# Minibinder interface with a YokE-like PH domain

The target was a YokE-like PH domain-containing protein from Bacillaceae, possibly represented here by a single domain. Its binding site covered several strands and adjoining loops, with a mix of hydrophobic patches and charged side chains.

Target sequence: MKANLGTIKEHLNSEEDILSTLYCVISFGYISRSGILAATNKRLLFCSDAMFGKGLKWEFKYTEIEDFSHTDGVVLEMSVIPFIKKITMNHGDDFIVFDNFSSPQNVQSFFKLVQSKQ

Starting minibinder, 74 residues: GKREALKEAIEKVKAAKVLDTITAKLLIKAAGGDKEKGSEIYFEMKMIYAVLNDLEDYLKELLKEAEKEEAENN

This is the structural model for those sequences.
Amino acid sequence: MKANLGTIKEHLNSEEDILSTLYCVISFGYISRSGILAATNKRLLFCSDAMFGKGLKWEFKYTEIEDFSHTDGVVLEMSVIPFIKKITMNHGDDFIVFDNFSSPQNVQSFFKLVQSKQ
Amino acid sequence: GKREALKEAIEKVKAAKVLDTITAKLLIKAAGGDKEKGSEIYFEMKMIYAVLNDLEDYLKELLKEAEKEEAENN
């Protein structure tokens, strides 16, 4: 089952609102999972797709996010593929990458929204 | 038995993840810098990799349950 707004809503506090979402892949350590990334009025929340097992969830409080960055292309010297937009950040000891966005045109506005919440 | 079959399935999923990565690199290189085709290949192969991770995690949970059952019966 693909994650959607309903998946995010199941994990919200009663006073928590979804401000923006992106469908993407989260990667850090040995983790690489597709799902929905939500910016709320309180935090970033990622809920994975659940095709076989149970969905996974990660929460990132805005005050705990460091080095929040938006990078066009991985590739910087070899990239000719514009779909390689990445949002990167540090959270604790993890370097976290969000990429593979289904709606890459929305990445900039999502990024700026999250920056405004730090 | 059940435990050995699950271990074999997990190894096959790990092999499929390696194949997915190799295939993605070859296809993107073969696209020769075509941005649209390269983007489609990257998107699809990364989605497949994520689905394989979902499957691997599920099989590992089944393996843990099978190992627990064997320990309880011995």

At the start, the binder's second helix ran across the site, from target Phe83, past Asp99 and Asn100, to Arg33 and the loop containing Met51, Phe52 and Gly53. At each step, a script mutated the running best. All structures, and every gain, loss or unchanged result, were computed rather than measured.

## The target's Phe52 loop

Step 1. With A50E, D54F and L55V, the complex was predicted to form far less readily than with the starting design. Binder Asp54 had made a salt bridge with target Arg33 and hydrogen bonds to the loop backbone, neither of which a phenyl ring can supply. Binder Ala50 had rested against target Arg33 and Ser34, and binder Leu55 against target Phe52. The variant could not be placed reliably, and the three effects could not be separated. The starting design stayed.

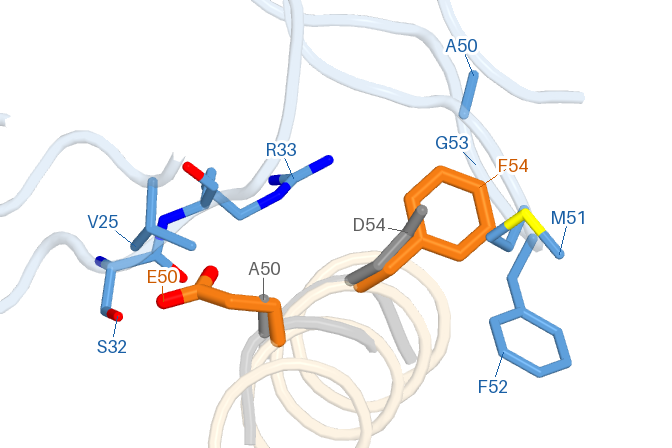
D54F and A50E laid onto the earlier design's pose near target Arg33, Met51 and Phe52, with old side chains gray, new ones orange and target residues blue. Each close-up shows one of several predicted models, with close polar atoms joined by dashes; the text counts only contacts that most of the models share.

Step 2. For T21V with V51Y, predicted affinity improved over the running best. Binder Val51 had touched target Phe52, whereas the larger Tyr51 lay against target Met51. Position 21, in the binder's first helix, had no steady contact before or after. This suggested the tyrosine as the likelier contributor, though it was not tested alone. Both mutations were carried forward.

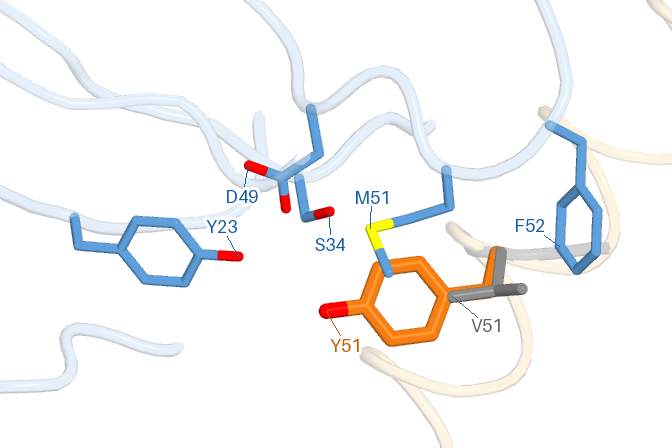
V51Y beside target Asp49, Met51 and Phe52.

## The central strands and the Leu76 to Ile84 stretch of the target

Step 3. Relative to the running best, K25N seemed to leave predicted complex formation about the same. Binder Lys25 had lain along target Leu76 and Glu77, which the shorter asparagine only grazed. That packing apparently contributed little. The mutation was not kept.

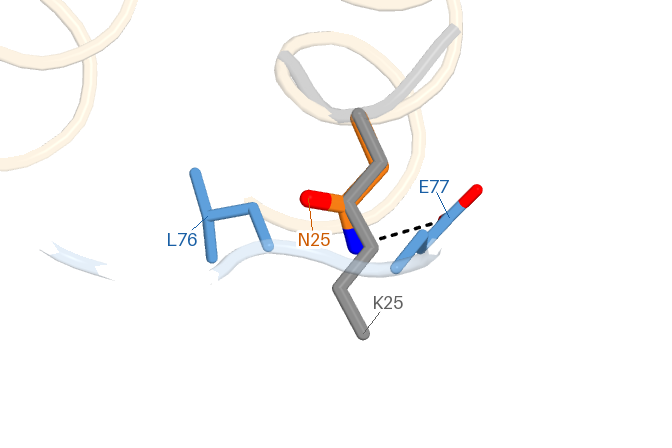
K25N beside target Leu76 and Glu77.

Step 4. The G38S, K46Q and A50M mutations severely compromised predicted affinity. Binder Lys46 had packed against target Val25 and Asn100, hydrogen-bonded to Ser27 and formed a salt bridge with Asp99. Glutamine removed that charge, while methionine added bulk where binder Ala50 sat against a strand. Binder Gly38 had only brushed target Ile81. Lost charge pairing and crowding were both plausible causes, but no dependable bound structure emerged, and the set was dropped.

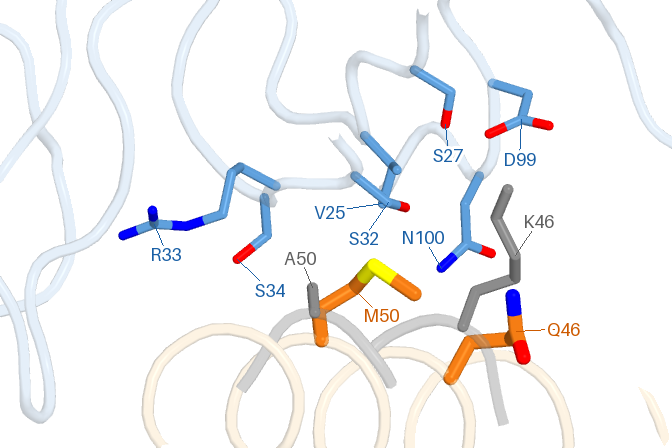
A50M and K46Q near target Val25, Arg33, Ser34 and Asp99.

Step 5. When the binder took K25T, K46L and L55Y, its complex was expected to form much less readily. Leucine could replace neither the salt bridge nor the hydrogen bond of binder Lys46, and tyrosine enlarged the side chain facing target Phe52. Since shortening binder Lys25 had been tolerated, K46L was a reasonable suspect, though the variant's placement was too uncertain to show new contacts. None was retained.

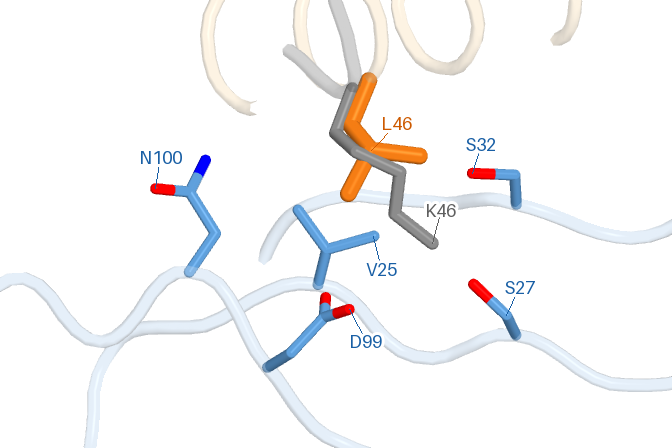
K46L among target Val25, Ser27, Asp99 and Asn100.

Step 6. For K25N, L26R and L55V together, computed affinity diminished sharply versus the running best, and no convincing binding mode remained. K25N alone had been neutral, which pointed to the other mutations or to the combination. Valine may have weakened the packing on target Phe52. Binder Leu26 had no steady target contact, so arginine there might have acted through the binder's own fold. The running best stood.

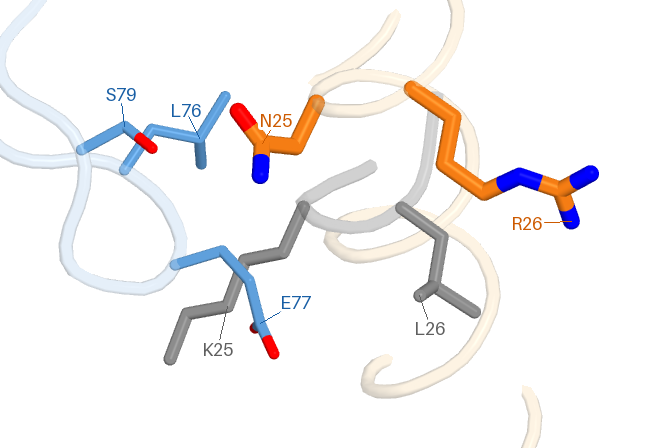
K25N and L26R near target Leu76, Glu77 and Ser79.

Step 7. Relative to the running best, L26H with S39W seemed to disfavor complex formation in the model. Binder Trp39 packed against target Ile81 and Ile84, which serine had hardly reached, and binder Phe43 also gained contact with Ile84. However, binder Tyr42 lost its contact with target Ile81 and its hydrogen bond to Asp99, and binder Lys35 left target Pro82. The indole may have displaced more useful interactions, although binder His26, with no steady target contact, could also have contributed. Both were discarded.

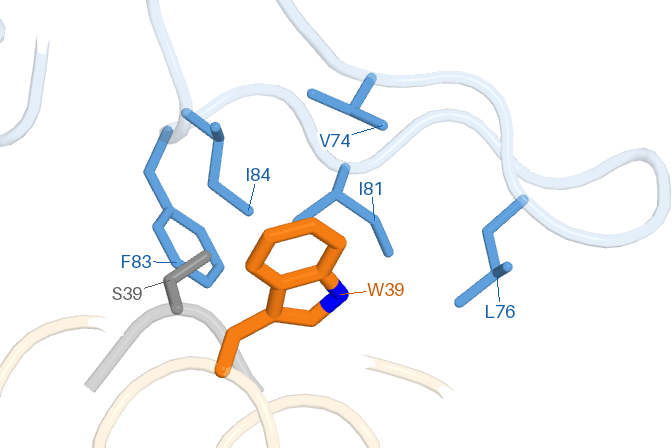
S39W beside target Ile81, Phe83 and Ile84.

## Around target Arg33 and Asp99

Step 8. The F43Y, Y51L and D54W mutations were predicted to compromise affinity heavily. Binder Phe43 had contacted target Asn100, and binder Tyr51 target Met51. As in step 1, an aromatic ring replaced the binder's Asp54 carboxylate, which had engaged target Arg33 and the loop backbone, and again the binder could not be positioned with confidence. The repetition suggested a need for an acidic group there, but neither step isolated it. The set was rejected.

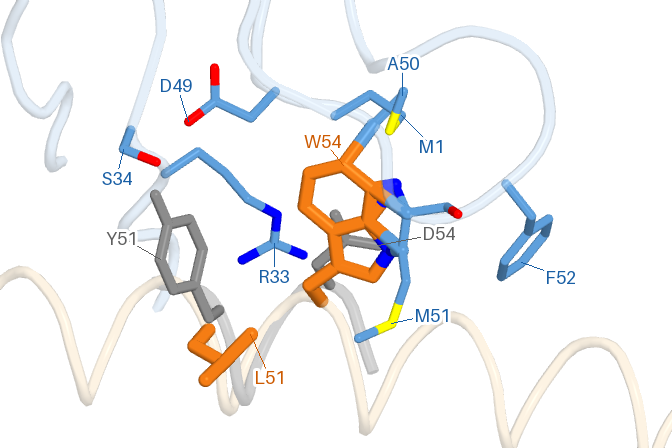
D54W and Y51L near target Arg33, Asp49, Met51 and Phe52.

Step 9. With D57E, the complex was predicted to form less readily. Both side chains made a salt bridge with target Arg33, so the contacts did not explain the loss. Holding the more flexible glutamate in place may have cost more. Binder Asp57 stayed.

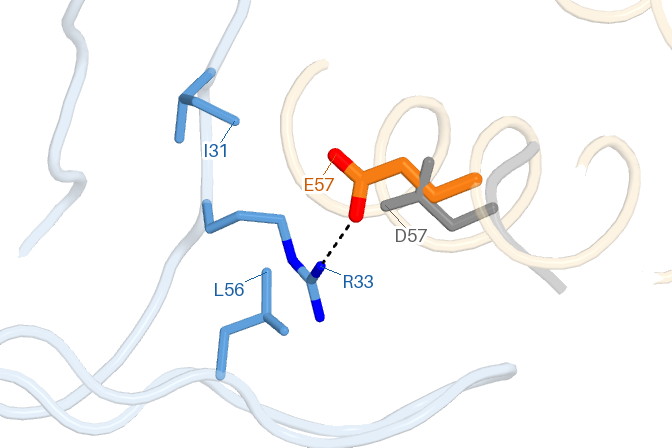
D57E beside target Ile31, Arg33 and Leu56.

Step 10. Under Y42R, modelled affinity fell far below that of the running best. Binder Tyr42 had set its ring against target Val74, Ile81 and Ile84 while hydrogen-bonding to Asp99. Arginine could in principle pair with that aspartate, yet it gave no reliable complex. A flexible, charged side chain probably suited the hydrophobic patch poorly. The tyrosine was kept.

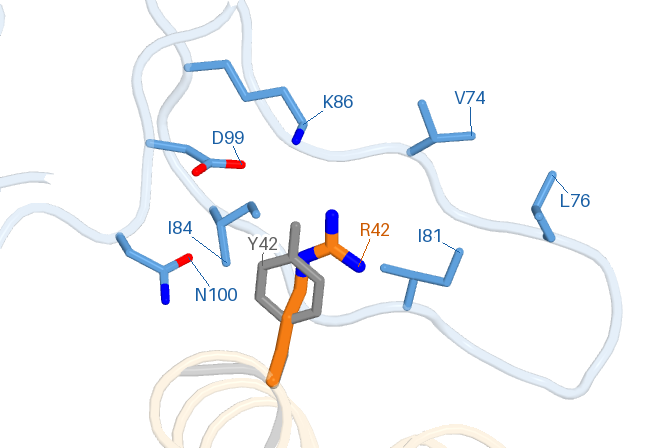
Y42R among target Val74, Ile81, Ile84 and Asp99.

Step 11. Relative to the running best, N53D was predicted to favor complex formation strongly. Binder Asp53 preserved the asparagine's hydrogen bond to the backbone of target Ser32 and added a salt bridge with Arg33. Binder Tyr51 also gained contact with target Phe52. In exchange, binder Asp54 lost its salt bridge with target Arg33 and its packing on Met51, and binder Ala50 left target Ser34. Adding a complementary charge with almost no change of shape likely explained the gain. This became the running best.

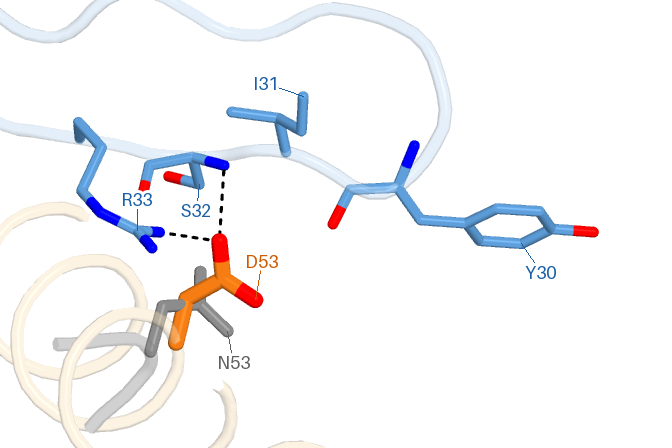
N53D beside target Ser32 and Arg33.

Step 12. The D20N, G38S and D54E mutations boosted predicted affinity. Binder Glu54 kept the aspartate's contacts, added packing on the target's Ala50 and Met51, and reached the backbone of Gly53. With binder Asp53 now paired to target Arg33, the longer acid may have been free to fit the loop. Binder Ser38 met target Phe83, while binder Asn20 made no steady contact.

Elsewhere, binder Val21 gained packing on target Glu77, and binder Tyr42 on target Asp99. Binder Lys25 traded a salt bridge with target Glu77 for a hydrogen bond to its backbone, and binder Ile28 and Lys35 lost contact with target Leu76 and Pro82, respectively. No single mutation could be credited, and all three were carried forward.

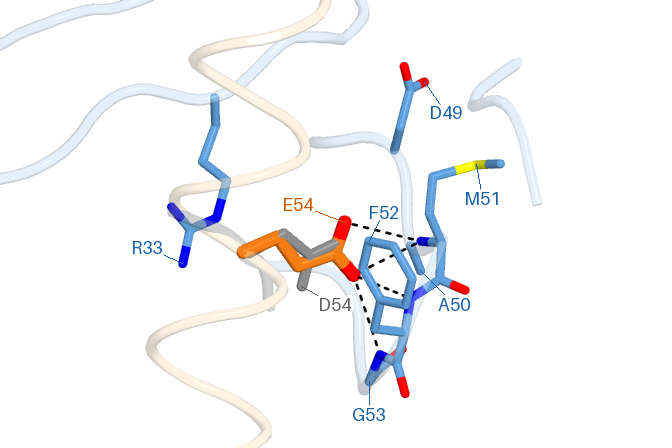
D54E beside target Arg33, Met51, Phe52 and Gly53.

## The strand face and its edges

Step 13. When the binder underwent V21F, I22R and K46R, its complex was expected to form far less readily. Binder Phe21 still lay on target Leu76 and Glu77, and binder Arg46 kept the lysine's interactions while adding a hydrogen bond to target Ser32. Binder position 22 lost only a glancing contact with target Glu77.

Binder Tyr42 and Met45 lost packing on target Asp99 and Leu76, respectively, whereas binder Lys25 regained its salt bridge and binder Ser39 met target Phe83. These mixed changes did not account for so large a drop. The set was not adopted.

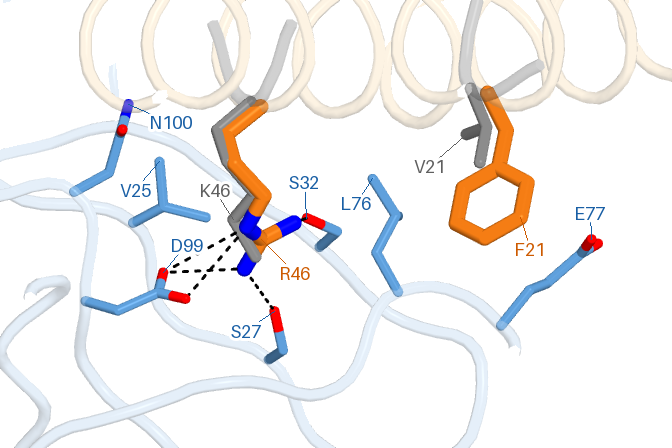
K46R and V21F with target Ser32, Leu76, Glu77 and Asp99.

Step 14. For Y42Q, A50I and Y51F, predicted affinity diminished greatly versus the running best, leaving no trustworthy bound arrangement. Glutamine removed the ring that had covered target Val74, Ile81 and Ile84. Isoleucine put a branched side chain against target Arg33, and phenylalanine lacked the hydroxyl of binder Tyr51, which by then hydrogen-bonded to target Asp49. Any of these could have mattered, and none was kept.

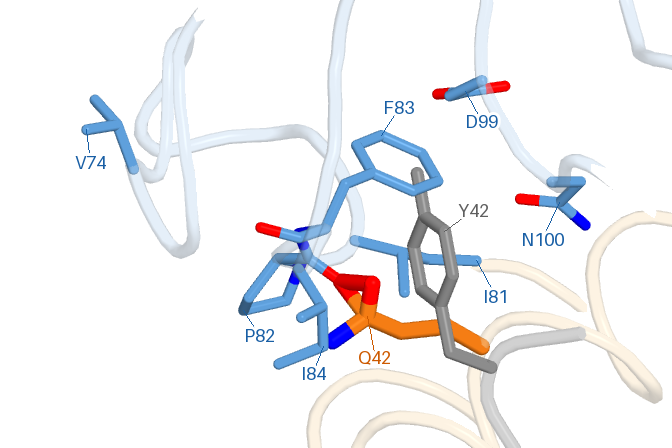
Y42Q near target Val74, Ile81, Ile84 and Asp99.

Step 15. Relative to the running best, A50D seemed to disfavor the modelled complex strongly. Binder Ala50 had packed against target Arg33, but an acid there yielded no credible docked structure, despite the opposite charges. Together with the earlier glutamate, methionine and isoleucine variants, this single mutation suggested a space too tight for much more than a methyl group. Alanine remained.

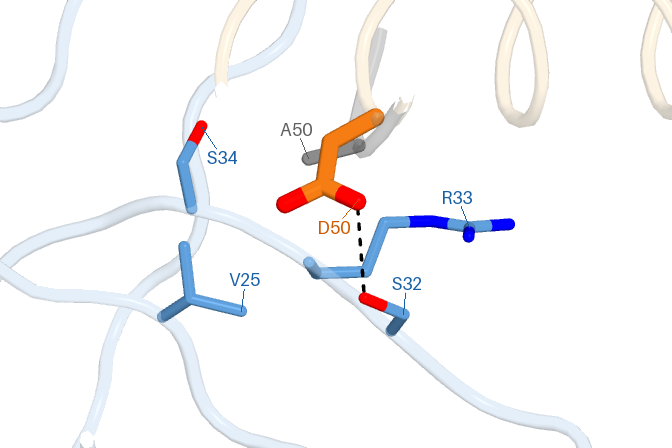
A50D beside target Val25, Ser32, Arg33 and Ser34.

Step 16. The S39Y mutation left predicted affinity essentially unchanged. Binder Ser39 had only skimmed target Phe83 and Ile84, while tyrosine packed against Ile84 and hydrogen-bonded to the backbone of Phe101. Binder Ala50 also regained contact with target Ser34. The position could therefore accommodate a ring, but, as with tryptophan, added contacts brought no net benefit. Serine stayed.

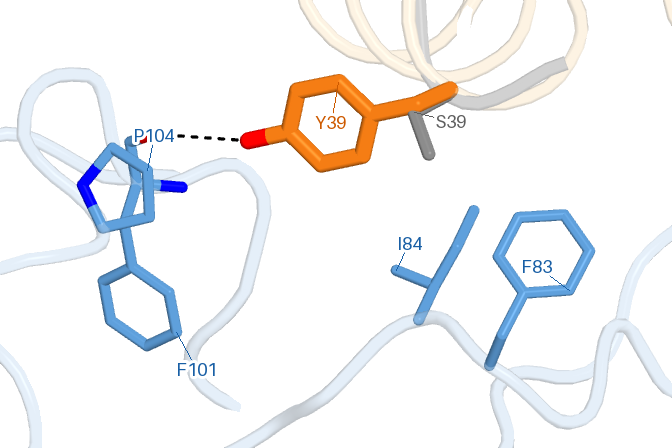
S39Y near target Phe83, Ile84 and Phe101.

Step 17. With V21I, E44N and M47K, the complex was predicted to form about as readily. Binder Ile21 kept target Glu77 but lost Leu76, and binder position 44 still made no steady contact. Binder Met47 had rested on target Tyr23 and Ser34, whereas lysine scarcely reached Ser34 and Asn100. Binder Glu54 also lost its hydrogen bond to target Gly53. These contacts appeared dispensable, unless opposing effects cancelled. The running best was unchanged.

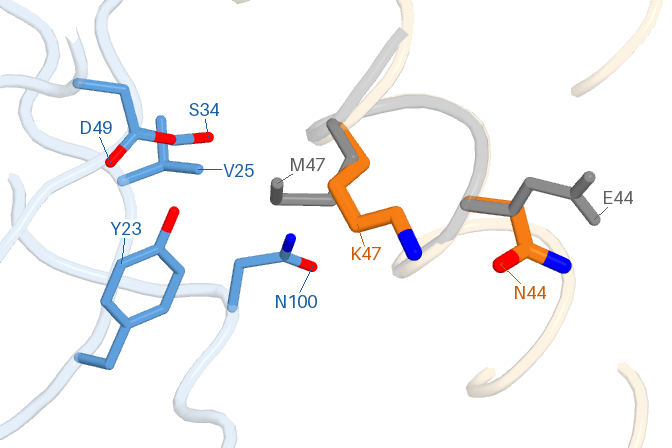
M47K and E44N near target Tyr23, Ser34 and Asn100.

Step 18. Under K25A, S38A and Y51V, computed affinity was roughly retained from the running best. Binder Ala25 still touched target Leu76 and Glu77, without the lysine's hydrogen bond, and binder Ala38 still met target Phe83. Valine at binder position 51 exchanged contacts with target Asp49 and Met51 for Phe52. Binder Met47 lost target Tyr23, and binder Glu54 its bond to target Gly53. Smaller side chains thus seemed adequate at the three mutated positions, but they were not carried forward.

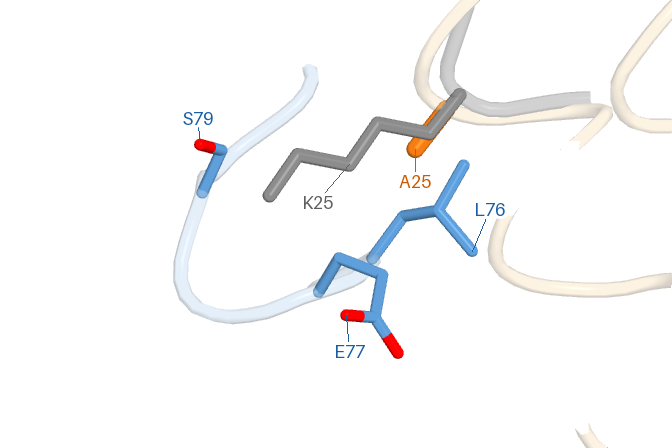
K25A beside target Leu76, Glu77 and Ser79.

## The whole interface

The best design overall came from step 12 and carried D20N, T21V, G38S, V51Y, N53D and D54E. It was predicted to bind far better than the start, with a confidently modelled interface.

Final sequence: GKREALKEAIEKVKAAKVLNVITAKLLIKAAGGDKEKSSEIYFEMKMIYAYLDELEDYLKELLKEAEKEEAENN

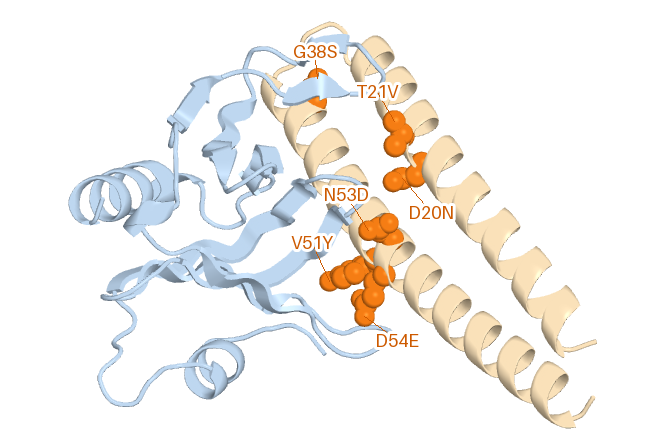
The final complex, with the target pale blue, the binder pale orange and side chains that differ from the start as orange spheres.

The predictions favored a helix presenting an acidic cluster to target Arg33 and the Phe52 loop. Binder Asp53 gave the clearest gain, and aspartate was preferred over glutamate at position 57. Position 54 appeared to suit a carboxylate able to reach the loop backbone, with binder Leu55 and Tyr58 covering target Phe52.

In the middle of the helix, the predictions favored binder Tyr42 between the target's hydrophobic patch and Asp99, a small alanine at binder position 50, and binder Lys46 paired with target Asp99, although that lysine was only ever replaced alongside other mutations. Binder positions 25, 38, 39, 47 and 51 accepted some variation.

The predictions argued against arginine at binder position 42 and aspartate at 50. Less directly, they also disfavored bulk at 50, aromatic rings at 54 and any tested replacement of Lys46. A nearby opposite charge or an extra contact was not enough by itself to improve predicted binding.